Student: The target is a DIP1984 family protein from an uncultured Veillonella species, possibly just one domain of it. Where does the binder sit?

Tutor: On a helical surface where charged side chains, including several arginines, mix with nonpolar ones.

Student: Here is the target sequence: MKLAEAIMERSTLMGIVNNLHDRIERNLQIQEGEIPQEDPQILIKVKHQKSEELLQLITNIQRINASNYVLDDKDRATGETLQAALVRRDYLFRLSSAYSEYARYSVPNVRGRQSEIKVLPVLEASSLQKEADKYAKAARELDRMIQKTNWYVEYSEL

And the starting design, a 65-residue minibinder: FEEDFKRTMRFNTDQFASLLSRYIEARETGGDPADIKELAEDMLDVIEDMQLRIELFKRYLKMQL

How should I read the effects of swaps in the binder?

Tutor: All structures and outcomes here are model predictions, untested by experiment. Each mutant is made from the best design so far and compared with it.

Student: What happens with Phe11→Glu, Arg22→Val, Asp35→Phe and Arg53→Met together?

Tutor: Predicted affinity decreases sharply, and the mutant has no reliable docking position. The binder's Phe11 originally rests against the target's Phe93, Ser96 and Ala136, while the other replaced residues form salt bridges to the target's Asp133, Lys130 and Asp143. Charging a nonpolar contact and removing those pairings could both hurt, but their effects cannot be separated.

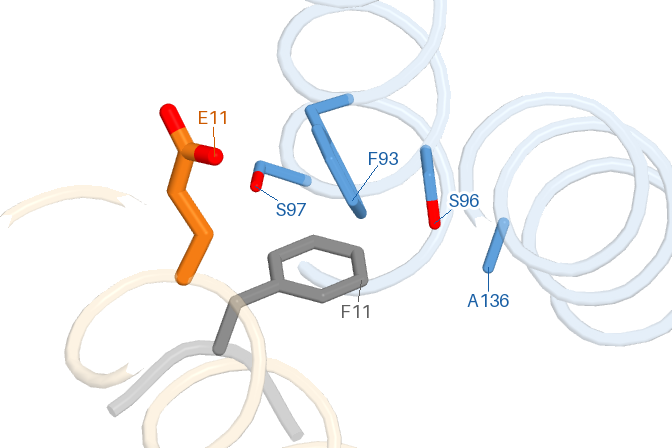
Phe11→Glu near the target's Phe93, Ser96 and Ala136, with the old side chain gray, the new one orange and target residues blue. Throughout, dashed lines are the polar contacts of just the one model drawn; the text counts only contacts that most of the models share.

Student: And Phe11→Trp alone?

Tutor: Predicted affinity is essentially unchanged, so the starting design stays. The larger ring keeps the target's Phe93 as a partner but leaves its Ser96 and Ala136. Either aromatic side chain seems to serve in this setting.

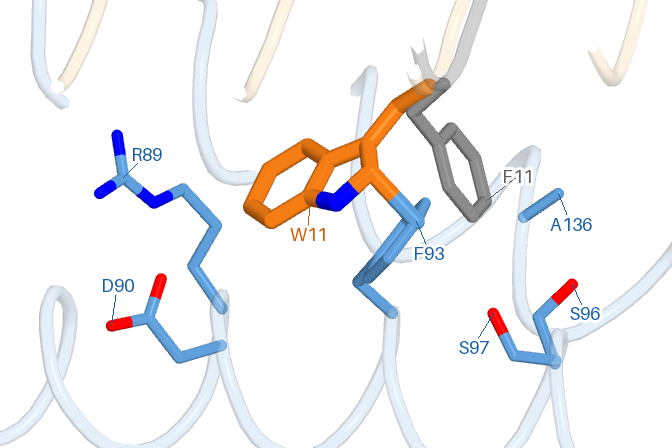
Phe11→Trp with the target's Phe93, Ser96 and Ala136.

Student: How about Asp4→Glu, Arg22→Met, Asp35→Phe and Gln64→Leu?

Tutor: Predicted affinity is far lower, with no dependable model of the complex. Position 4 stays acidic, but the other swaps remove groups that formed salt bridges to the target's Asp133 and Lys130 and a hydrogen bond to its Thr12. No single swap can be blamed.

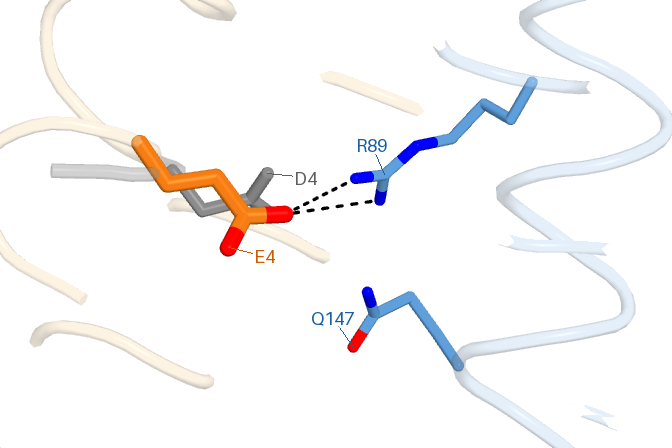
Asp4→Glu beside the target's Arg89 and Gln147.

Student: What about Asp4→Glu, Asp45→Lys, Arg59→Glu and Gln64→His?

Tutor: This combination lowers predicted affinity. The binder's Glu4 and His64 preserve the links to the target's Arg89 and Thr12. However, Lys45 gives up salt bridges to the target's Arg140 and Arg144, and Glu59 no longer lies against its Trp151. The charge reversals are plausible causes, though neither is isolated.

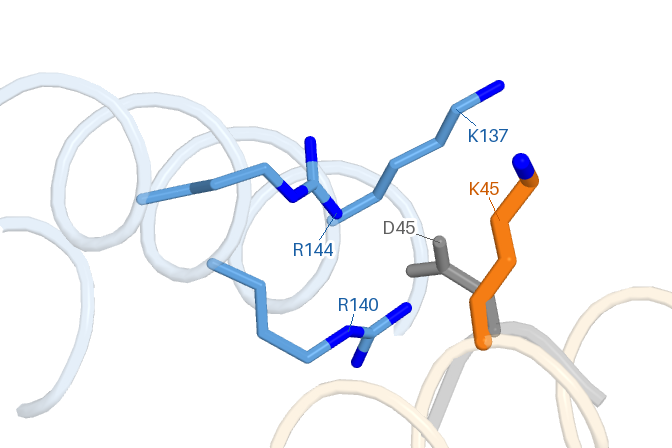
Asp45→Lys near the target's Lys137, Arg140 and Arg144.

Student: What does Val46→Ala do?

Tutor: Predicted affinity increases, making this the best design so far. Like valine, alanine on the binder's second helix touches the target's Arg140. Along the first helix and its leading loop, Gln15 gains contact with the target's Ala136 and Phe1 with its Ile7. Perhaps the smaller side chain lets the binder settle more closely.

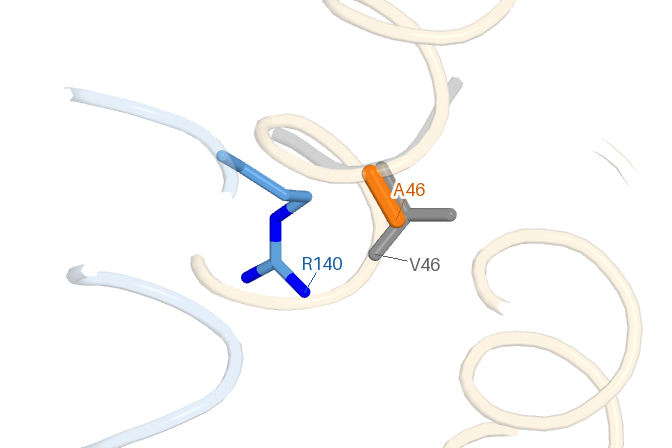
Val46→Ala next to the target's Arg140.

Student: Next, Asp4→Glu, Thr8→Val, Phe11→Trp and Arg53→His?

Tutor: Predicted affinity is higher, and all these swaps join Ala46 in the best design so far. The binder's Glu4 keeps the salt bridge to the target's Arg89 and also lies along that side chain. Val8 loses threonine's contact with the target's Phe93, while Trp11 meets both that ring and the target's Asp90.

The binder's His53 trades a salt bridge to the target's Asp143 for a hydrogen bond and close contact, and avoids the old arginine's nearness to the positive Arg89 there. That may relieve repulsion, but the gain belongs to the group.

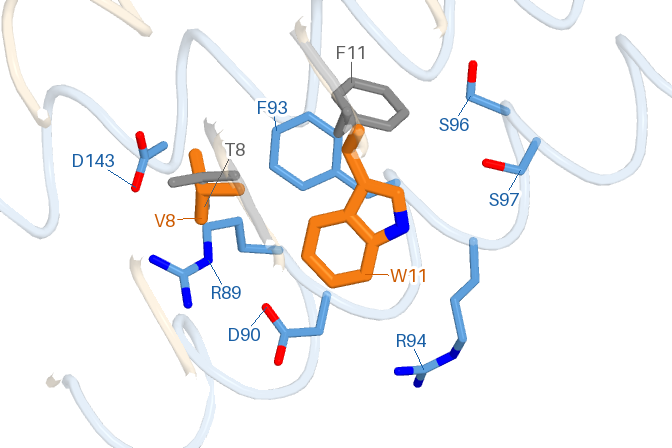
Phe11→Trp and Thr8→Val with the target's Arg89, Asp90, Phe93 and Asp143.

Student: Then Ala46→Glu?

Tutor: Predicted affinity decreases, although glutamate adds a salt bridge to the target's Arg140. Elsewhere, the binder's Glu4 fits less closely against the target's Arg89, and Trp11 loses the target's Asp90. Since alanine outperforms both valine and glutamate, small size probably matters more here than charge pairing.

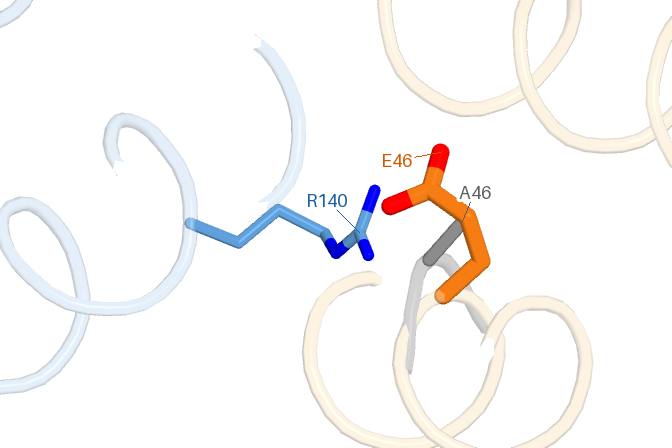
Ala46→Glu beside the target's Arg140.

Student: What is the effect of Leu19→Asp?

Tutor: It lowers predicted affinity. Leucine on the binder's first helix only grazes the target's Asp133, and aspartate puts another negative charge beside it. Repulsion is the likely reason, so even a marginal position can matter.

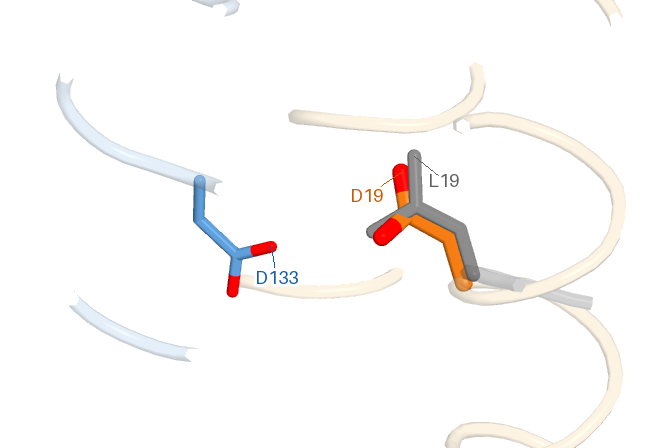
Leu19→Asp near the target's Asp133.

Student: Suppose we combine Glu4→Met, Asp45→Tyr, Asp49→Gln and Leu56→Val?

Tutor: Predicted affinity decreases greatly, and the binder's placement becomes uncertain. The swaps strip away acids facing the target's Arg89, Arg140 and Arg144, and shorten a leucine nestled among its Met8, Gln147 and Trp151. Both charge matching and shape could suffer, in unknown proportions.

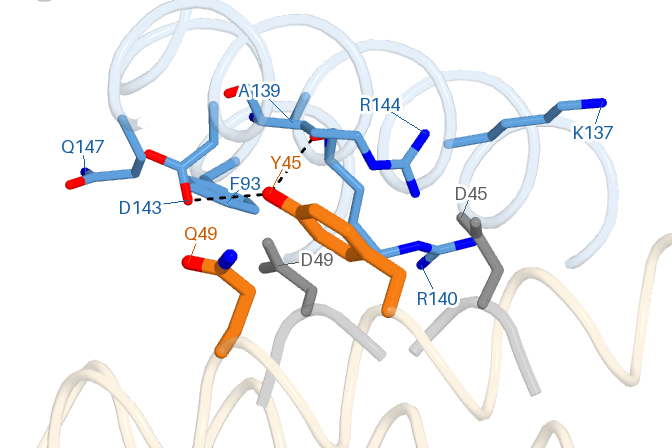
Asp45→Tyr and Asp49→Gln near the target's Arg140, Asp143 and Arg144.

Student: And Leu56→Ile by itself?

Tutor: Predicted affinity is lower. Isoleucine keeps the target's Gln147 but loses its Met8 and Trp151, and the binder's Phe1 loses its hold on the target's Ile7 and Ser11. These side chains are isomers, so shape is the likely issue: branching next to the backbone seems to reach this patch less well.

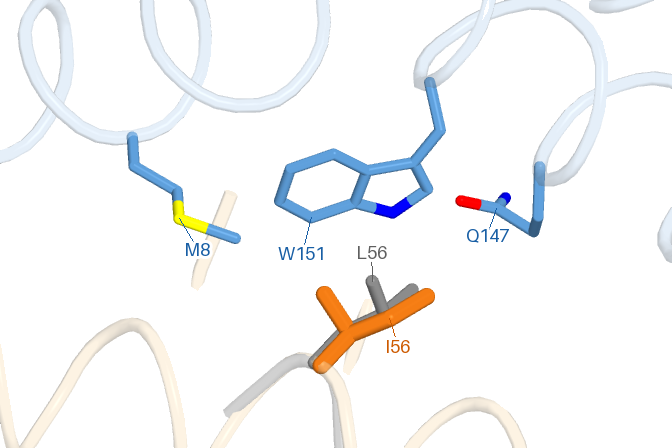
Leu56→Ile among the target's Met8, Gln147 and Trp151.

Student: How do Glu2→Met, Arg7→Met, Leu52→Val and Gln64→Met fare?

Tutor: They bring a large decrease in predicted affinity. The binder's position 2 only brushes the target either way, but Met7 forfeits the salt bridge to the target's Asp90 and finds no lasting partner. Val52 loses contact with the target's Arg144, and Met64 touches its Thr12 without the hydrogen bond. These losses may add up, but their shares are unknown.

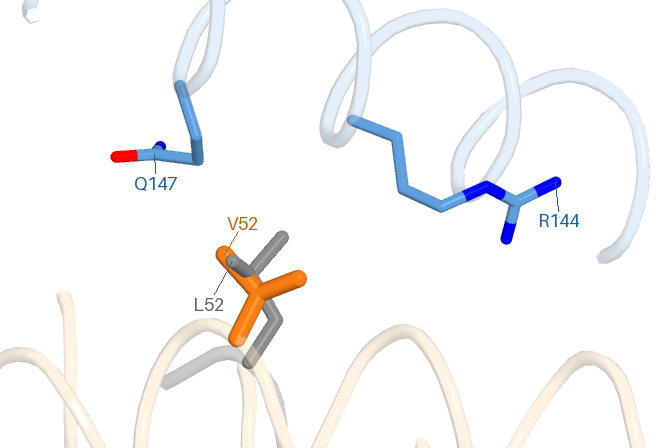
Leu52→Val beside the target's Arg144 and Gln147.

Student: What about Met63→Ile?

Tutor: Predicted affinity stays about the same, and methionine is retained. It lies against the target's Met8, which isoleucine scarcely reaches. This contact near the end of the binder's second helix apparently contributes little.

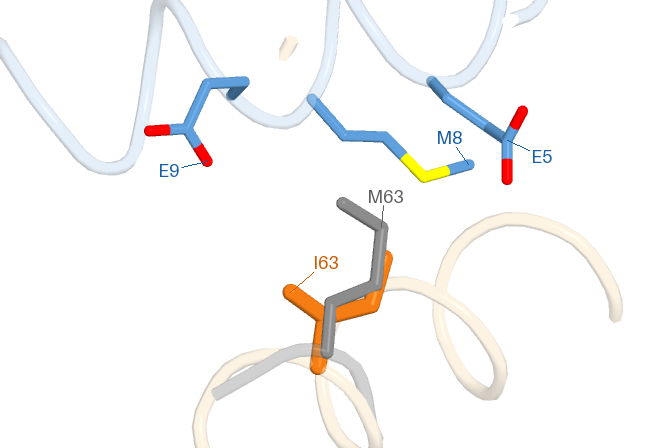
Met63→Ile near the target's Met8.

Student: And its neighbor, Gln64→Val?

Tutor: There is no clear change in predicted affinity, so glutamine stays. Valine touches the target's Thr12 but cannot make glutamine's hydrogen bond, while the binder's Glu2 gains one to the target's Ser11. The lost bond may be minor, or offset by the new one.

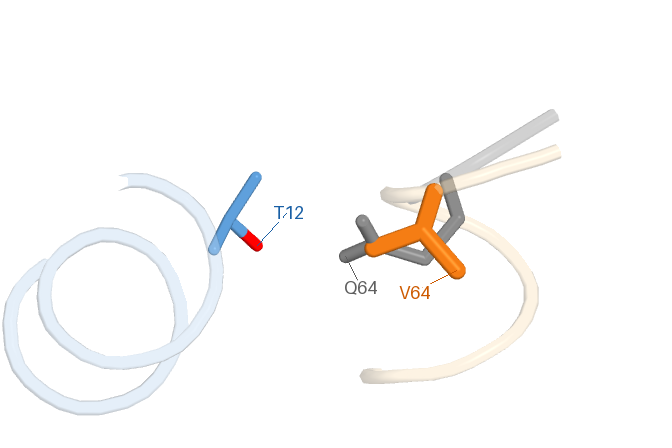
Gln64→Val next to the target's Thr12.

Student: What follows from Gln15→Asn?

Tutor: Predicted affinity increases, and Asn15 enters the best design so far. The shorter amide keeps the hydrogen bond to the target's Asp133 and the contact with its Ala136, and adds a hydrogen bond to its Arg140. The binder's Asn12 now also bonds to that arginine, and Trp11 reaches the target's Arg94. An amide can both donate and accept hydrogen bonds, which suits a spot between an acid and a base, and the shorter reach seems to position it better.

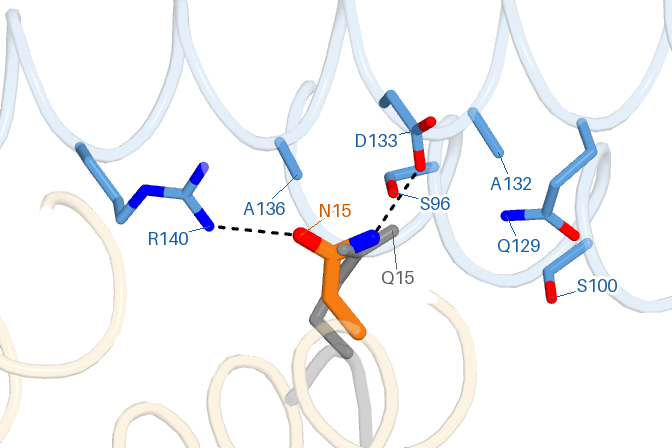
Gln15→Asn with the target's Asp133, Ala136 and Arg140.

Student: How does His53→Lys compare?

Tutor: Its predicted affinity is lower. Lysine forms a salt bridge to the target's Asp143 but gives up histidine's snug fit against that residue and the neighboring Gln147. The binder's Asn12 also loses its hydrogen bond to the target's Arg140. A compact polar ring appears to suit this spot better than a long, flexible cation.

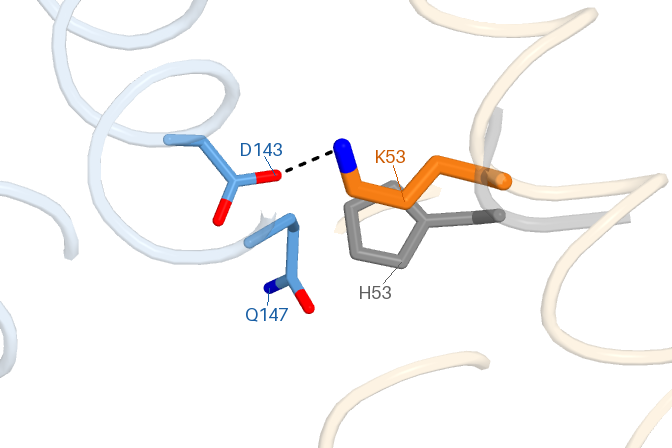
His53→Lys beside the target's Asp143 and Gln147.

Student: And Glu4→Arg?

Tutor: Predicted affinity is much lower. Glutamate pairs with the target's Arg89, whereas arginine brings a like charge against it. A new salt bridge to the target's Asp90 evidently fails to compensate, and the binder's Trp11 and His53 lose contact with the target's Arg94 and Gln147, respectively. Turning attraction into repulsion probably drives the decrease.

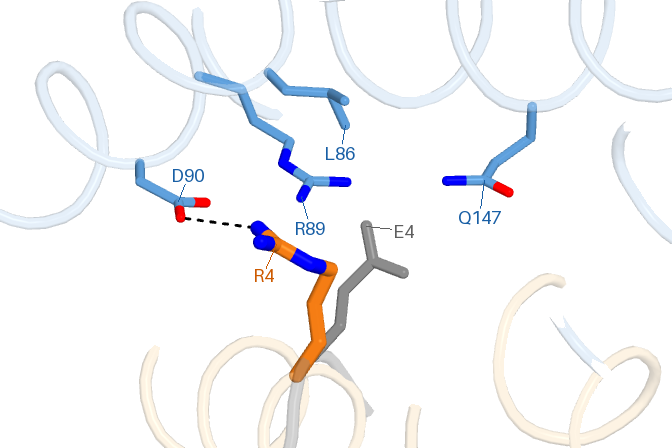
Glu4→Arg near the target's Arg89 and Asp90.

Student: What happens with Arg22→Asn?

Tutor: Predicted affinity hardly moves, so arginine remains. Asparagine loses the salt bridge to the target's Asp133 and most of the contact with its Gln129, while the binder's Leu19 comes against that aspartate. The bridge looks dispensable here, which cautions against blaming its loss for the earlier combined mutants.

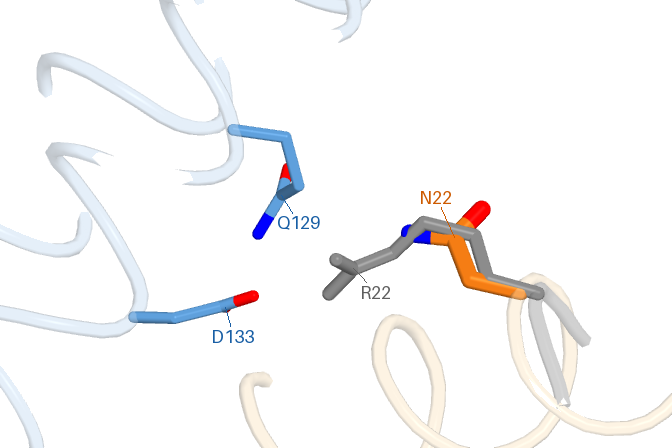
Arg22→Asn with the target's Gln129 and Asp133.

Student: What about Asn12→Gln?

Tutor: That swap decreases predicted affinity. Glutamine touches the target's Phe93 and Arg140 but loses asparagine's hydrogen bond to the arginine, and the binder's Ser18 loses its bond to the target's Gln129. As at binder position 15, the longer amide seems less well placed for hydrogen bonding.

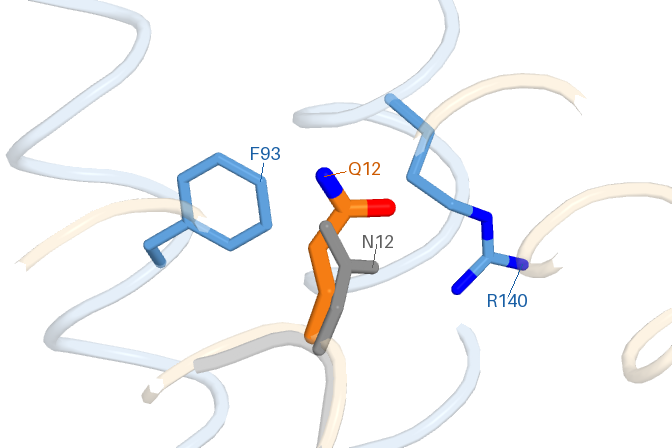
Asn12→Gln near the target's Phe93 and Arg140.

Student: And Trp11→Phe?

Tutor: Predicted affinity is lower with phenylalanine. It returns to the target's Phe93, Ser96 and Ala136, giving up tryptophan's contacts with the target's Asp90 and Arg94. The binder's Glu4, Asn12 and Asn15 also fit less closely. The rings perform alike in the starting design, so tryptophan's advantage apparently depends on the swaps made around it.

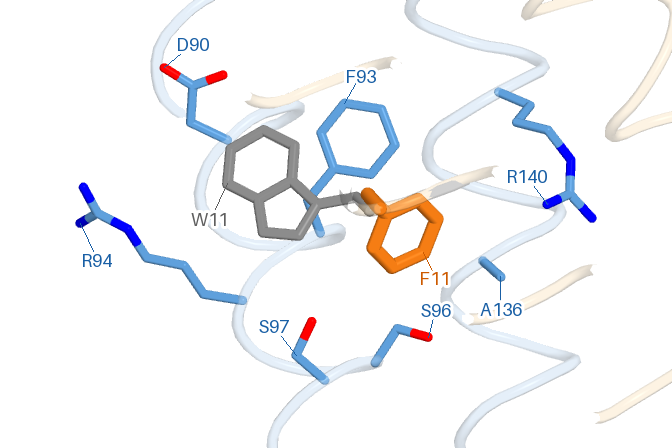
Trp11→Phe with the target's Asp90, Phe93, Arg94, Ser96 and Ala136.

Student: Which design is best overall?

Tutor: The one carrying Asp4→Glu, Thr8→Val, Phe11→Trp, Gln15→Asn, Val46→Ala and Arg53→His. Its predicted affinity is far higher than the starting design's, and its interface is modelled with confidence.

Its sequence is: FEEEFKRVMRWNTDNFASLLSRYIEARETGGDPADIKELAEDMLDAIEDMQLHIELFKRYLKMQL

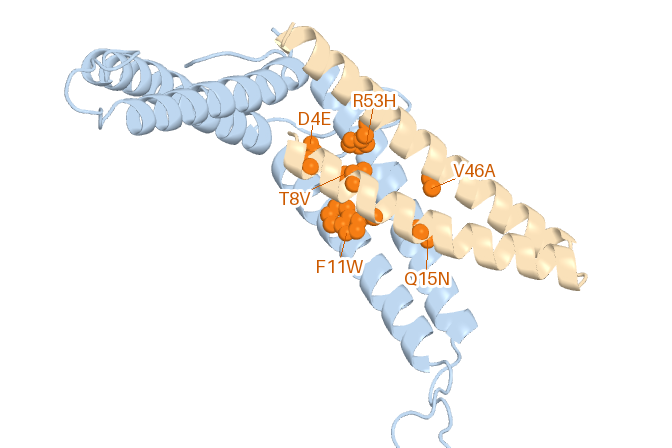
The whole final complex, with the target pale blue, the binder pale orange and side chains that differ from the start as orange spheres.

Student: So what does this target want from a binder?

Tutor: On the binder's first helix, the predictions favor an acid at position 4 facing the target's Arg89, and tryptophan at 11 across its Asp90, Phe93 and Arg94. They favor short amides at 12 and 15 that hydrogen-bond to the target's Arg140, with the latter also reaching its Asp133.

On the second helix, they favor alanine at 46 against the target's Arg140, histidine at 53 against its Asp143 and Gln147, and leucine at 56 reaching its Met8 and Trp151. The binder's Arg7, Asp45, Asp49, Leu52 and Arg59 look worth keeping, though that evidence comes only from combined swaps. Positions 22, 63 and 64 appear more tolerant.

The predictions argue against a positive charge at binder position 4, an acid at 19, extra bulk at 46, longer amides at 12 or 15, and branching next to the backbone at 56. They also discourage trading a close fit for a salt bridge, since gaining one at 46 or 53 comes with lower predicted affinity.